Substitutions in a nanobody against a BppU N-terminal domain-containing protein

The starting design was a 115-residue nanobody that sat against its target, a BppU N-terminal domain-containing protein, mainly through CDR2. The structures described here, like every gain, loss or tie in binding, are computational estimates rather than measurements. Residues are numbered sequentially along each chain, not by an antibody scheme.

Target: MALKANITIDQGTTYSTSIDVTDDNGDPVDLTGYTGAAQLRKHYTSTNAHAFAVSIANAAGVVTLSMTANTTGNIVAGRYVYDCELTDPQGTVSRLIEGIVTVTPQVTR

Starting nanobody: QLQLVESGGGLVQAGGSMRLSCAASRNTIDDSMGWHRQAPGKQRELVAKIFKHLNLYADSVKGRFTISRDNTKNTVYLQMNSLKVEDTAVYYCAANDQDESSLYWGQGTQVTVSS

Modelled complex:
């Protein structure tokens, strides 16, 4: 039930994206007590990963994935797979978003 | 199998608003629908995406752009407010069916923001 989204990160730049979670009435879902984790890897089985920072605006129902310019600058340019998982207060894990990350090469360093 | 037709692009002054529409040739309620854009000399980037109750926005447009859909018209919208010159790009509607190998694109609509 994950949102499938392919994203582009410009190497050496700050990256941020946010996901609004709403109910059937279009109202924000309260995410109090949720935690999140998100990573990208060259392949699903790769042991080397780069983590997104995941922040949750509980009452607003917003999950933000971000990376600092230092982190993105240390990612070798290329194509990666990624996902973000949320864990609810009862320990149930679900996937929020998944897809391909394309890291574009930087010139300025 | 899926055809996407964008409309609503054009010229607008900075600070202005514009709404893009993407009409689909079939019901897309179970598809992930979105908007991408490509400025001259840049790679195509995801702007916004909608799937069920999840709405994704690029940080550069959060708070200014709103993605929505009307399932009775098989149409997805991008409401663009507080437009900036850097929003100038060709905007493409995209759809992923449940098989991610089936990615569909519209032909694009030009949005030009002048100061």
């Amino acid at each position: 039930m994950a949102l499938k989204a392919n994203i582009t990160i410009d190497q050496g730049t700050t990256y941020s994206t946010s996901i609004d979670v709403t109910d059937d009435n279009g109202d924000p879902v309260d995410l109090t007590g949720y935690t999140g984790a998100a990573q990208l890897r060259k392949h699903y089985t790769s042991t080397n990963a780069h983590a997104f920072a995941v922040s949750i605006a509980n009452a607003a129902g917003v999950v933000t994935l971000s990376m600092t310019a230092n982190t993105t600058g240390n990612i070798v340019a290329g194509r990666y797979v990624y996902d973000c998982e949320l864990t609810d207060p009862q320990g149930t894990v679900s996937r929020l978003i998944e897809g391909i990350v394309t890291v574009t090469p930087q010139v300025t360093r | 199998q899926l055809q996407l037709v964008e409309s609503g692009g054009g010229l607008v002054q900075a600070g202005g608003s514009m709404r893009l529409s993407c009409a689909a040739s079939r019901n897309t309620i179970d598809d992930s629908m979105g908007w991408h854009r490509q400025a001259p000399g840049k790679q195509r980037e995801l702007v916004a995406k909608i799937f069920k109750h999840l709405n994704l926005y690029a940080d550069s447009v959060k708070g200014r752009f709103t993605i929505s859909r009307d399932n009775t018209k098989n149409t997805v919208y991008l409401q663009m407010n507080s437009l900036k010159v850097e929003d100038t790009a060709v905007y493409y509607c995209a759809a992923n069916d449940q098989d991610e190998s089936s990615l569909y694109w519209g032909q694009g609509t030009q949005v030009t923001v002048s100061s």

The nanobody's His53, Asn55, Tyr57 and Asp59 paired backbone to backbone with Thr22, Asp20, Ser18 and Ser16 of a target strand, much as if extending a sheet. Its Leu54 and Leu56 rested on a hydrophobic patch around target Leu3 and Ile19, and framework Lys62 formed a salt bridge with target Asp20. The binder's Lys49 and Phe51 lay against the target's N-terminal segment, while CDR3 offered a backbone hydrogen bond from Gln98 to target Lys4. This design served as the current lead until a variant outranked it.

Against the target, the L54K form was predicted to perform far worse than the starting design. Leu54 had nestled among target Leu3, Ile19, Val21 and Leu96, and with lysine there the nanobody could not be placed reliably. The likely cost was burying a charge among hydrocarbon side chains.

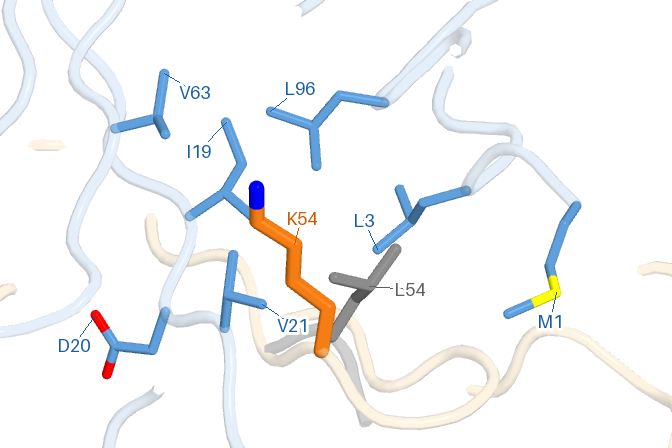
L54K laid onto the earlier pose near target Leu3, Ile19, Val21 and Leu96, with the old side chain gray, the new one orange and target residues blue. Only one of the repeated predictions is pictured each time, with dashes for its possible hydrogen bonds; the description keeps to bonds found in a majority of the models.

As a result of S101Y, in CDR3, predicted affinity rose greatly. Ser101 had made no lasting contact, whereas the tyrosine lay against target Glu98 and Gly99 and hydrogen bonded to target Tyr44. The larger side chain apparently spanned a gap that serine could not. Binder Ser32 and Asn96 also settled against target Lys4, although Lys49 left target Ala5. This variant became the current lead.

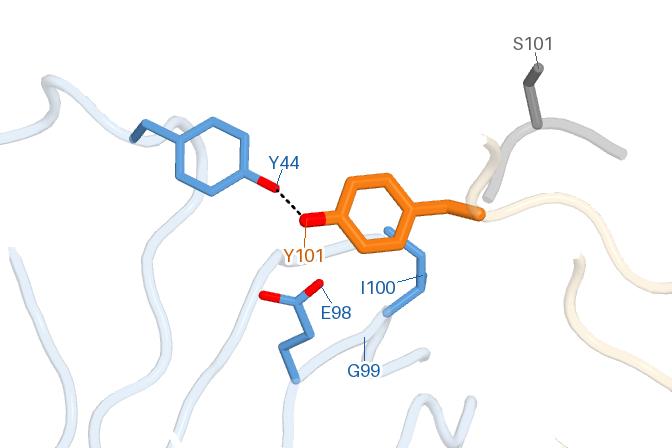
S101Y, with the old binder laid onto the new pose, beside target Tyr44, Glu98, Gly99 and Ile100.

Benchmarked against the current lead, the variant with L54N, L56W and Y101N ranked far lower for predicted binding, and had no dependable pose. It put a polar amide and a bulky indole where the leucines had covered target Leu3 and Ile19, and removed the ring that reached target Tyr44. Any of these could have hurt, and their effects could not be separated.

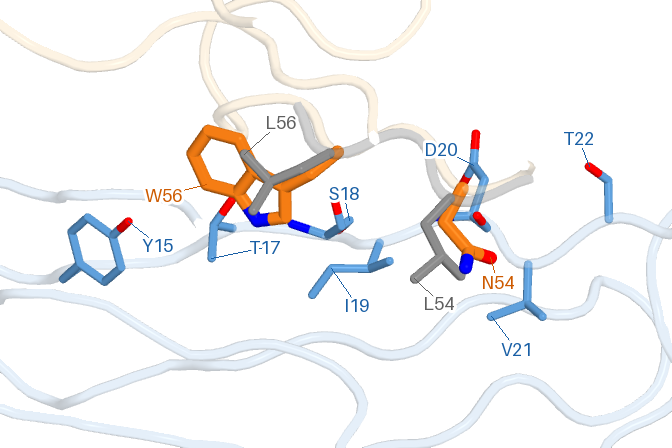
L54N and L56W laid onto the earlier pose, alongside target Tyr15 and Thr17 through Thr22.

According to the model, F51Y likely diminished binding by a wide margin. Phe51 had rested on target Met1, Ala2 and Leu3, and the tyrosine form found no well-defined position. The substitution adds only a hydroxyl, and the contacts did not show why that was so costly in this background.

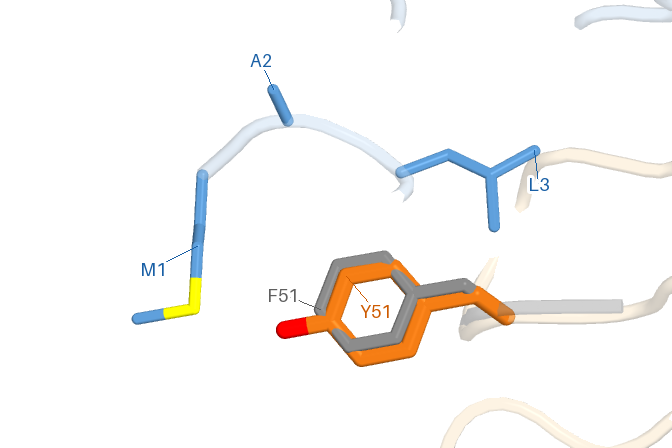
F51Y beside target Met1, Ala2 and Leu3.

The variant combining S32P, N96H and Y101F lost much of its predicted affinity, and its placement became uncertain. Binder Ser32 had hydrogen bonded to the backbone of target Lys4, Asn96 to target Asn6, and Tyr101 to target Tyr44. Proline and phenylalanine lack the hydroxyls of the residues they replaced, and histidine differs in shape from asparagine, so several polar contacts may have failed together.

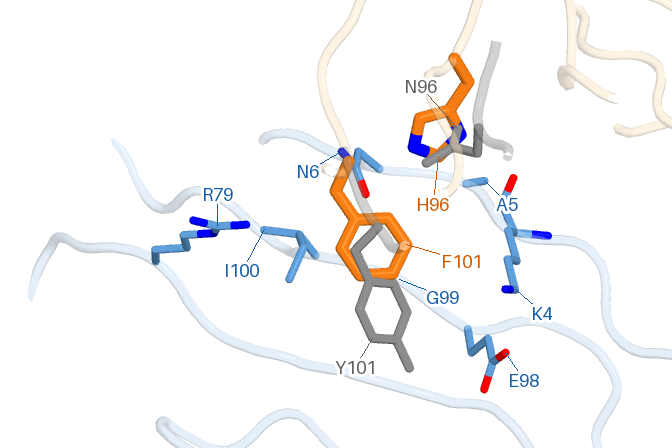
Y101F and N96H near target Lys4, Asn6, Glu98 and Gly99.

Predicted affinity for the variant with F51W, H53Y and Q98F went down steeply, and no convincing complex emerged. His53 had made hydrogen bonds with target Thr22, Asp23 and Asp24, while Phe51 and Gln98 had held the target's N-terminal segment. Larger aromatics may have crowded these sites, though no single substitution could be blamed.

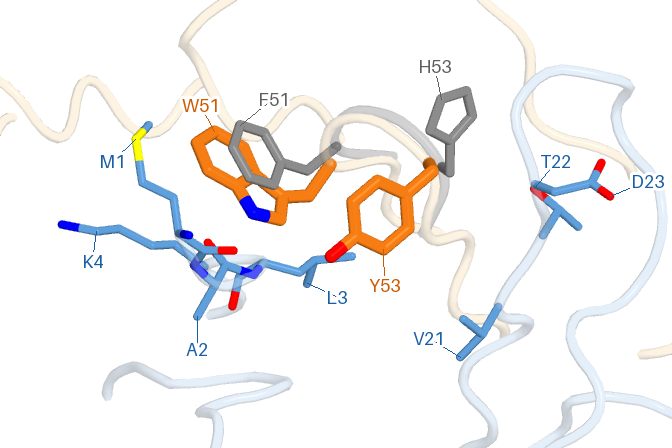
H53Y and F51W laid onto the earlier pose, with target Met1 through Lys4 and Val21 through Asp23.

The L103D form performed far worse than the current lead in the prediction. Leu103, in CDR3, had only grazed target Asn6, and the aspartate found no stable partner. Binder Tyr101 also slipped off target Glu98, while Lys49 returned to target Ala5. So little direct contact was lost that the damage may have come from a shift in the loop.

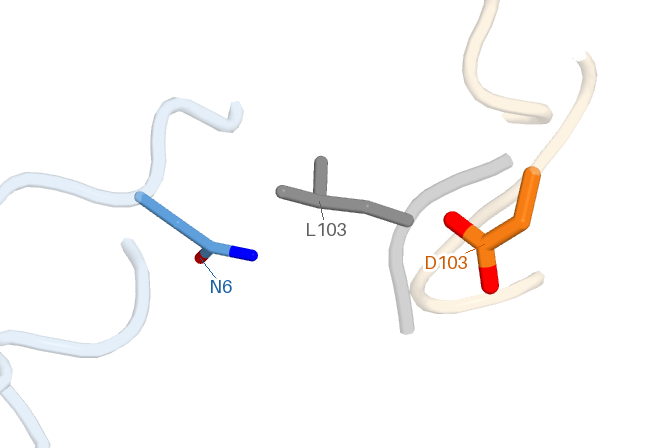
L103D beside target Asn6.

With D97E, predicted affinity toward the target increased. Aspartate and glutamate alike merely brushed target Lys4 from this CDR3 position, and neighbouring Gln98 lost its packing against that lysine. A longer acidic side chain might sit more favorably near the positive charge, but the contacts did not explain the gain. The substitution joined S101Y in the current lead.

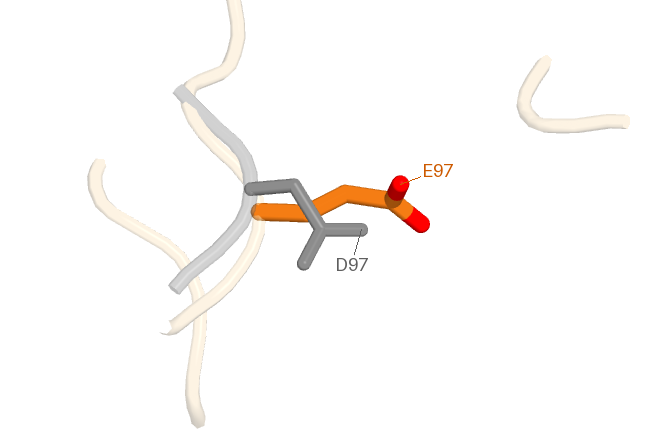
D97E on the binder, with no target residue close enough to be drawn.

Made in this updated lead, L103D ranked far lower for predicted binding. Leu103 had now been resting against target Asn6, which the aspartate hardly reached. Binder Ser32 and Asn96 lost their packing on target Lys4, and Tyr101 lost a backbone hydrogen bond to target Asn6. New contacts from binder Lys49 to target Lys4 and Ala5 apparently did not make up for that loosening.

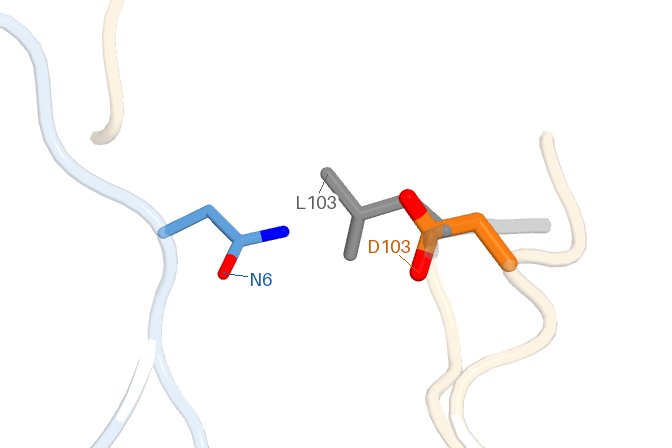
L103D in the Glu97 background, with target Asn6.

The model indicated that N96Y likely weakened binding severely. Asn96 of CDR3 had sat directly against target Lys4, and the tyrosine variant could not be positioned with any certainty. A large ring probably did not fit the space occupied by the small amide.

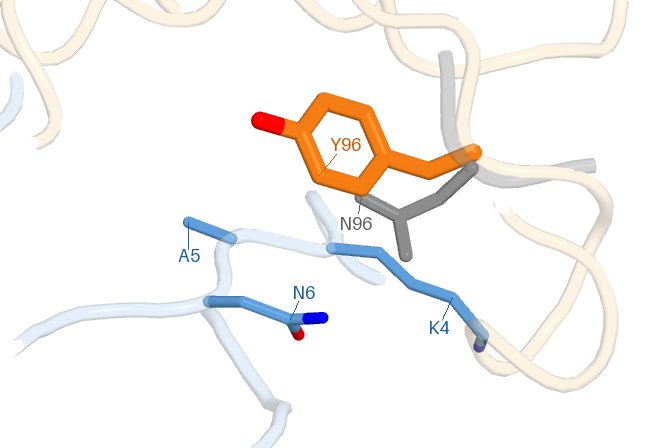
N96Y laid onto the earlier pose, near target Lys4, Ala5 and Asn6.

The variant carrying F51Y, E100S and L103D lost a great deal of modelled affinity. Tyr51 kept the phenylalanine's contacts with target Met1, Ala2 and Leu3, but neither Ser100 nor Asp103 engaged the target steadily. The packing of binder Ser32 and Asn96 on target Lys4 disappeared, as did the Tyr101 backbone bond to target Asn6. These losses matched those of L103D alone, which suggested a shared cause.

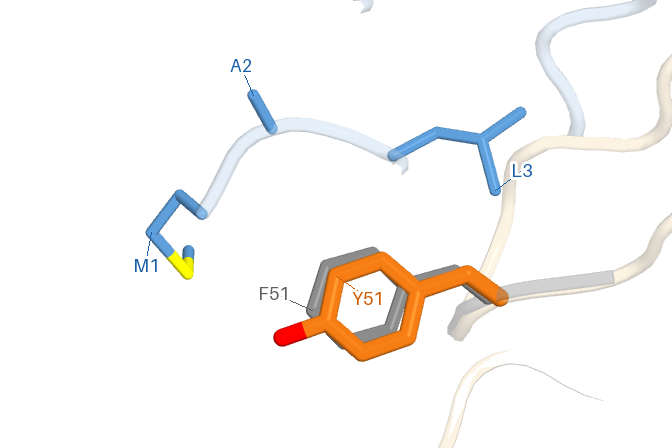
The F51Y substitution of this variant, against target Met1, Ala2 and Leu3.

Predicted affinity for E100S alone stayed about the same, and the current lead was kept. Both glutamate and serine only skimmed target Lys4, so the charge at this position seemed to matter little. Binder Tyr101 lost its hydrogen bond and packing with target Tyr44 at no evident cost, suggesting that its value lay mostly in its other contacts.

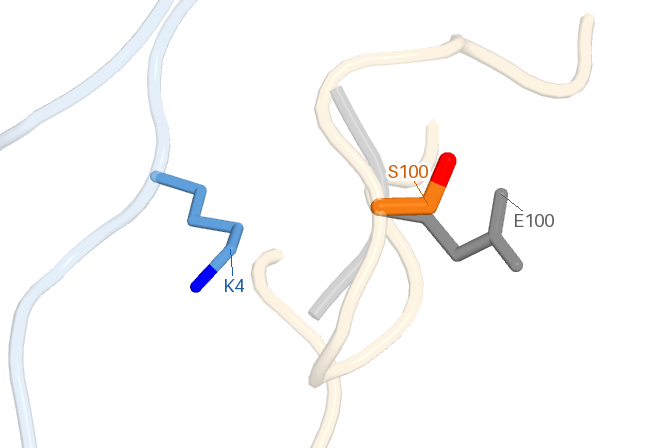
E100S beside target Lys4.

The form with F51Y, L54I and N55W was computed to perform far worse than the current lead. Tyr51 held the same target residues as before, and Trp55 kept the backbone bond to target Asp20 while adding packing there. Ile54, however, no longer reached target Ile19 or Val21, and binder Tyr57 lost its backbone pairing with target Ser18. Together the substitutions seemed to loosen the fit along the strand.

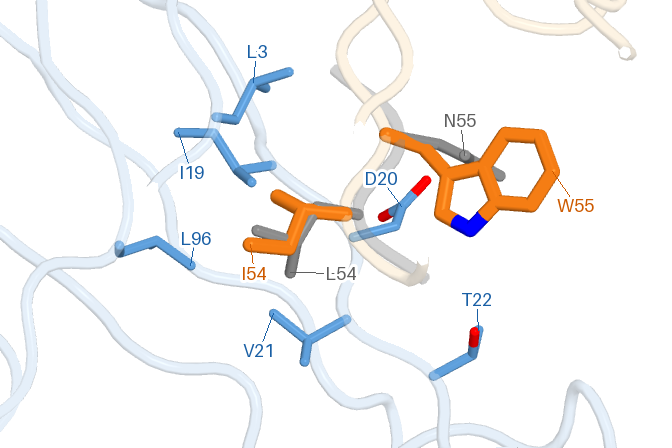
L54I and N55W among target Leu3, Ile19, Asp20, Val21 and Leu96.

As a result of S32W, much of the predicted affinity was lost. Ser32, in CDR1, had tucked against target Lys4 and hydrogen bonded to its backbone, and the tryptophan variant had no trustworthy pose. So close an approach to the main chain probably left no room for an indole.

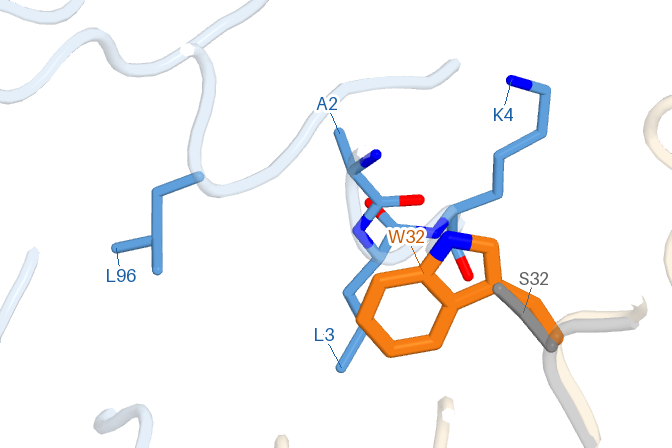
S32W laid onto the earlier pose, near target Ala2, Leu3, Lys4 and Leu96.

Compared with the current lead, L54I on its own ranked far lower for predicted binding. Isoleucine still touched target Leu3 and Leu96 but gave up Ile19 and Val21. It is as large and about as hydrophobic as leucine, but branches nearer the backbone, so this patch appeared to select for shape as well as hydrophobicity.

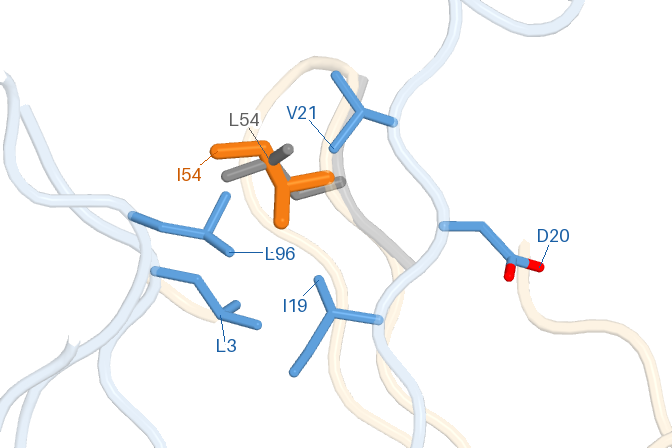
L54I among target Leu3, Ile19, Val21 and Leu96.

By the model's account, L56S likely reduced binding sharply. Leu56 had covered target Leu3 and Ile19, and with serine the complex was no longer well defined. A short polar side chain would leave that surface poorly covered, presumably removing support for the strand pairing on either side.

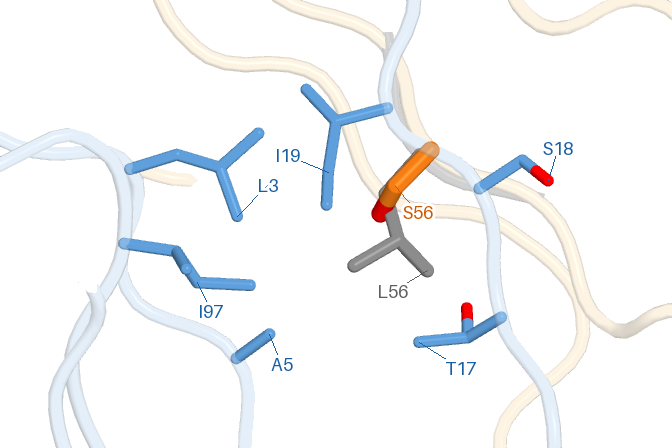
L56S laid onto the earlier pose, near target Leu3, Ala5, Ile19 and Ile97.

The variant carrying F51Y, S102D and L103D gained predicted affinity and became the current lead. Tyr51 lay on target Met1, Ala2 and Leu3 as phenylalanine had, and Asp102, like the serine before it, had no regular partner. Asp103 now hydrogen bonded to target Asn6, a natural pairing of carboxylate and amide. F51Y and L103D had each fared badly alone, and also together alongside E100S. Asp102 may therefore have helped the loop present Asp103 to the target, but S102D was never tried alone, and the gain belonged to the combination.

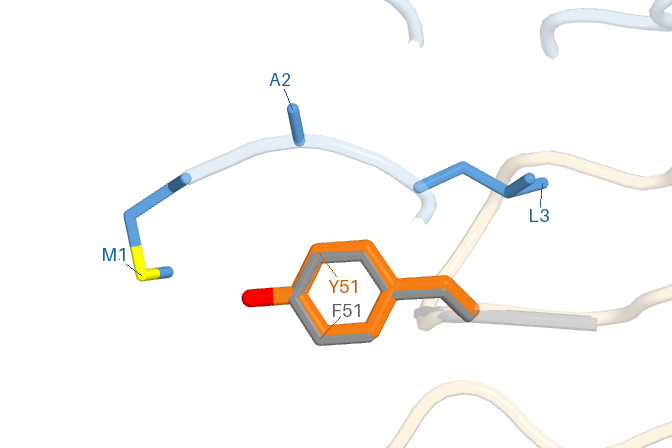
The F51Y site in this combination, with target Met1, Ala2 and Leu3.

Predicted affinity for the S32E variant fell heavily, and its binding position was left unresolved. Glutamate might seem a good partner for target Lys4, but Ser32 had bonded to that residue's backbone. As with tryptophan, the likely trouble was replacing a small hydroxyl side chain with one too large for the site.

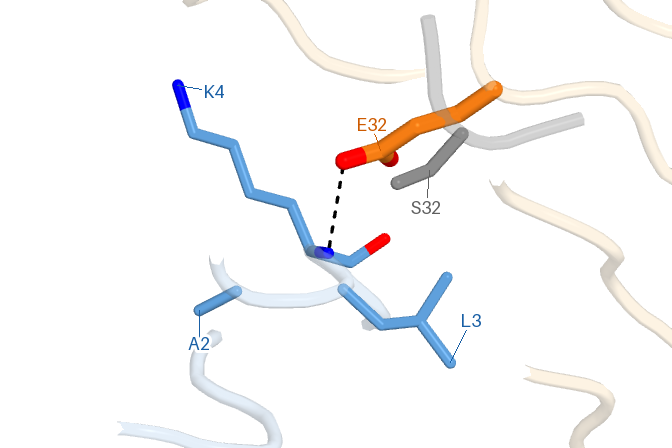
S32E near target Ala2, Leu3 and Lys4.

The best design overall carried F51Y, D97E, S101Y, S102D and L103D. It ranked far above the start for predicted binding, and its interface was modelled with confidence.

Final nanobody: QLQLVESGGGLVQAGGSMRLSCAASRNTIDDSMGWHRQAPGKQRELVAKIYKHLNLYADSVKGRFTISRDNTKNTVYLQMNSLKVEDTAVYYCAANEQDEYDDYWGQGTQVTVSS

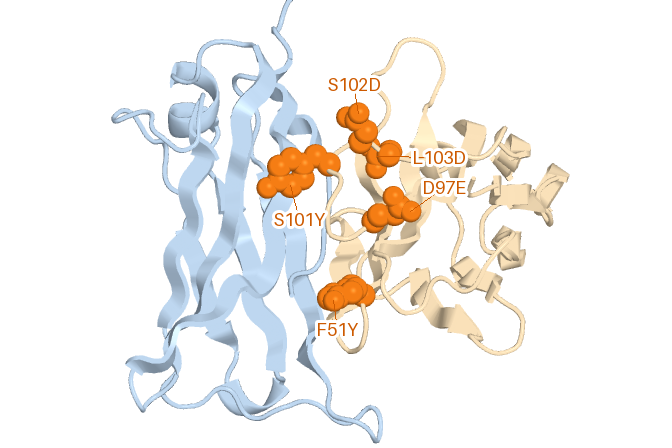
The whole final complex, with the target pale blue, the binder pale orange and the side chains that differ from the start as orange spheres.

For this target, the predictions favored a binder that paired its backbone with the strand from Ser16 to Thr22 and covered the adjoining hydrophobic patch with leucines at binder positions 54 and 56. Binder His53 added hydrogen bonds around target Asp23 and Asp24, and Lys62 a salt bridge to target Asp20, though neither was tested alone. Along the target's N-terminal segment, the preference was for an aromatic ring at binder position 51 and the compact, polar Ser32 and Asn96 beside target Lys4. In the final complex, framework Gln43, Arg44 and Leu46 also met target Thr104, Thr8 and Ile7, respectively.

In CDR3, the clearest preference was for Tyr101, which in the final design lay against target Lys4, Gly99 and Ile100 and bonded through its backbone to target Asn6. Glutamate was favored over aspartate at binder position 97, and position 100 tolerated serine. Tyr51 and Asp103 were favored only together with Asp102, so those three are best treated as a set. The predictions argued against charge or altered branching at binder position 54, a small polar residue at 56, and larger side chains at 32 or 96.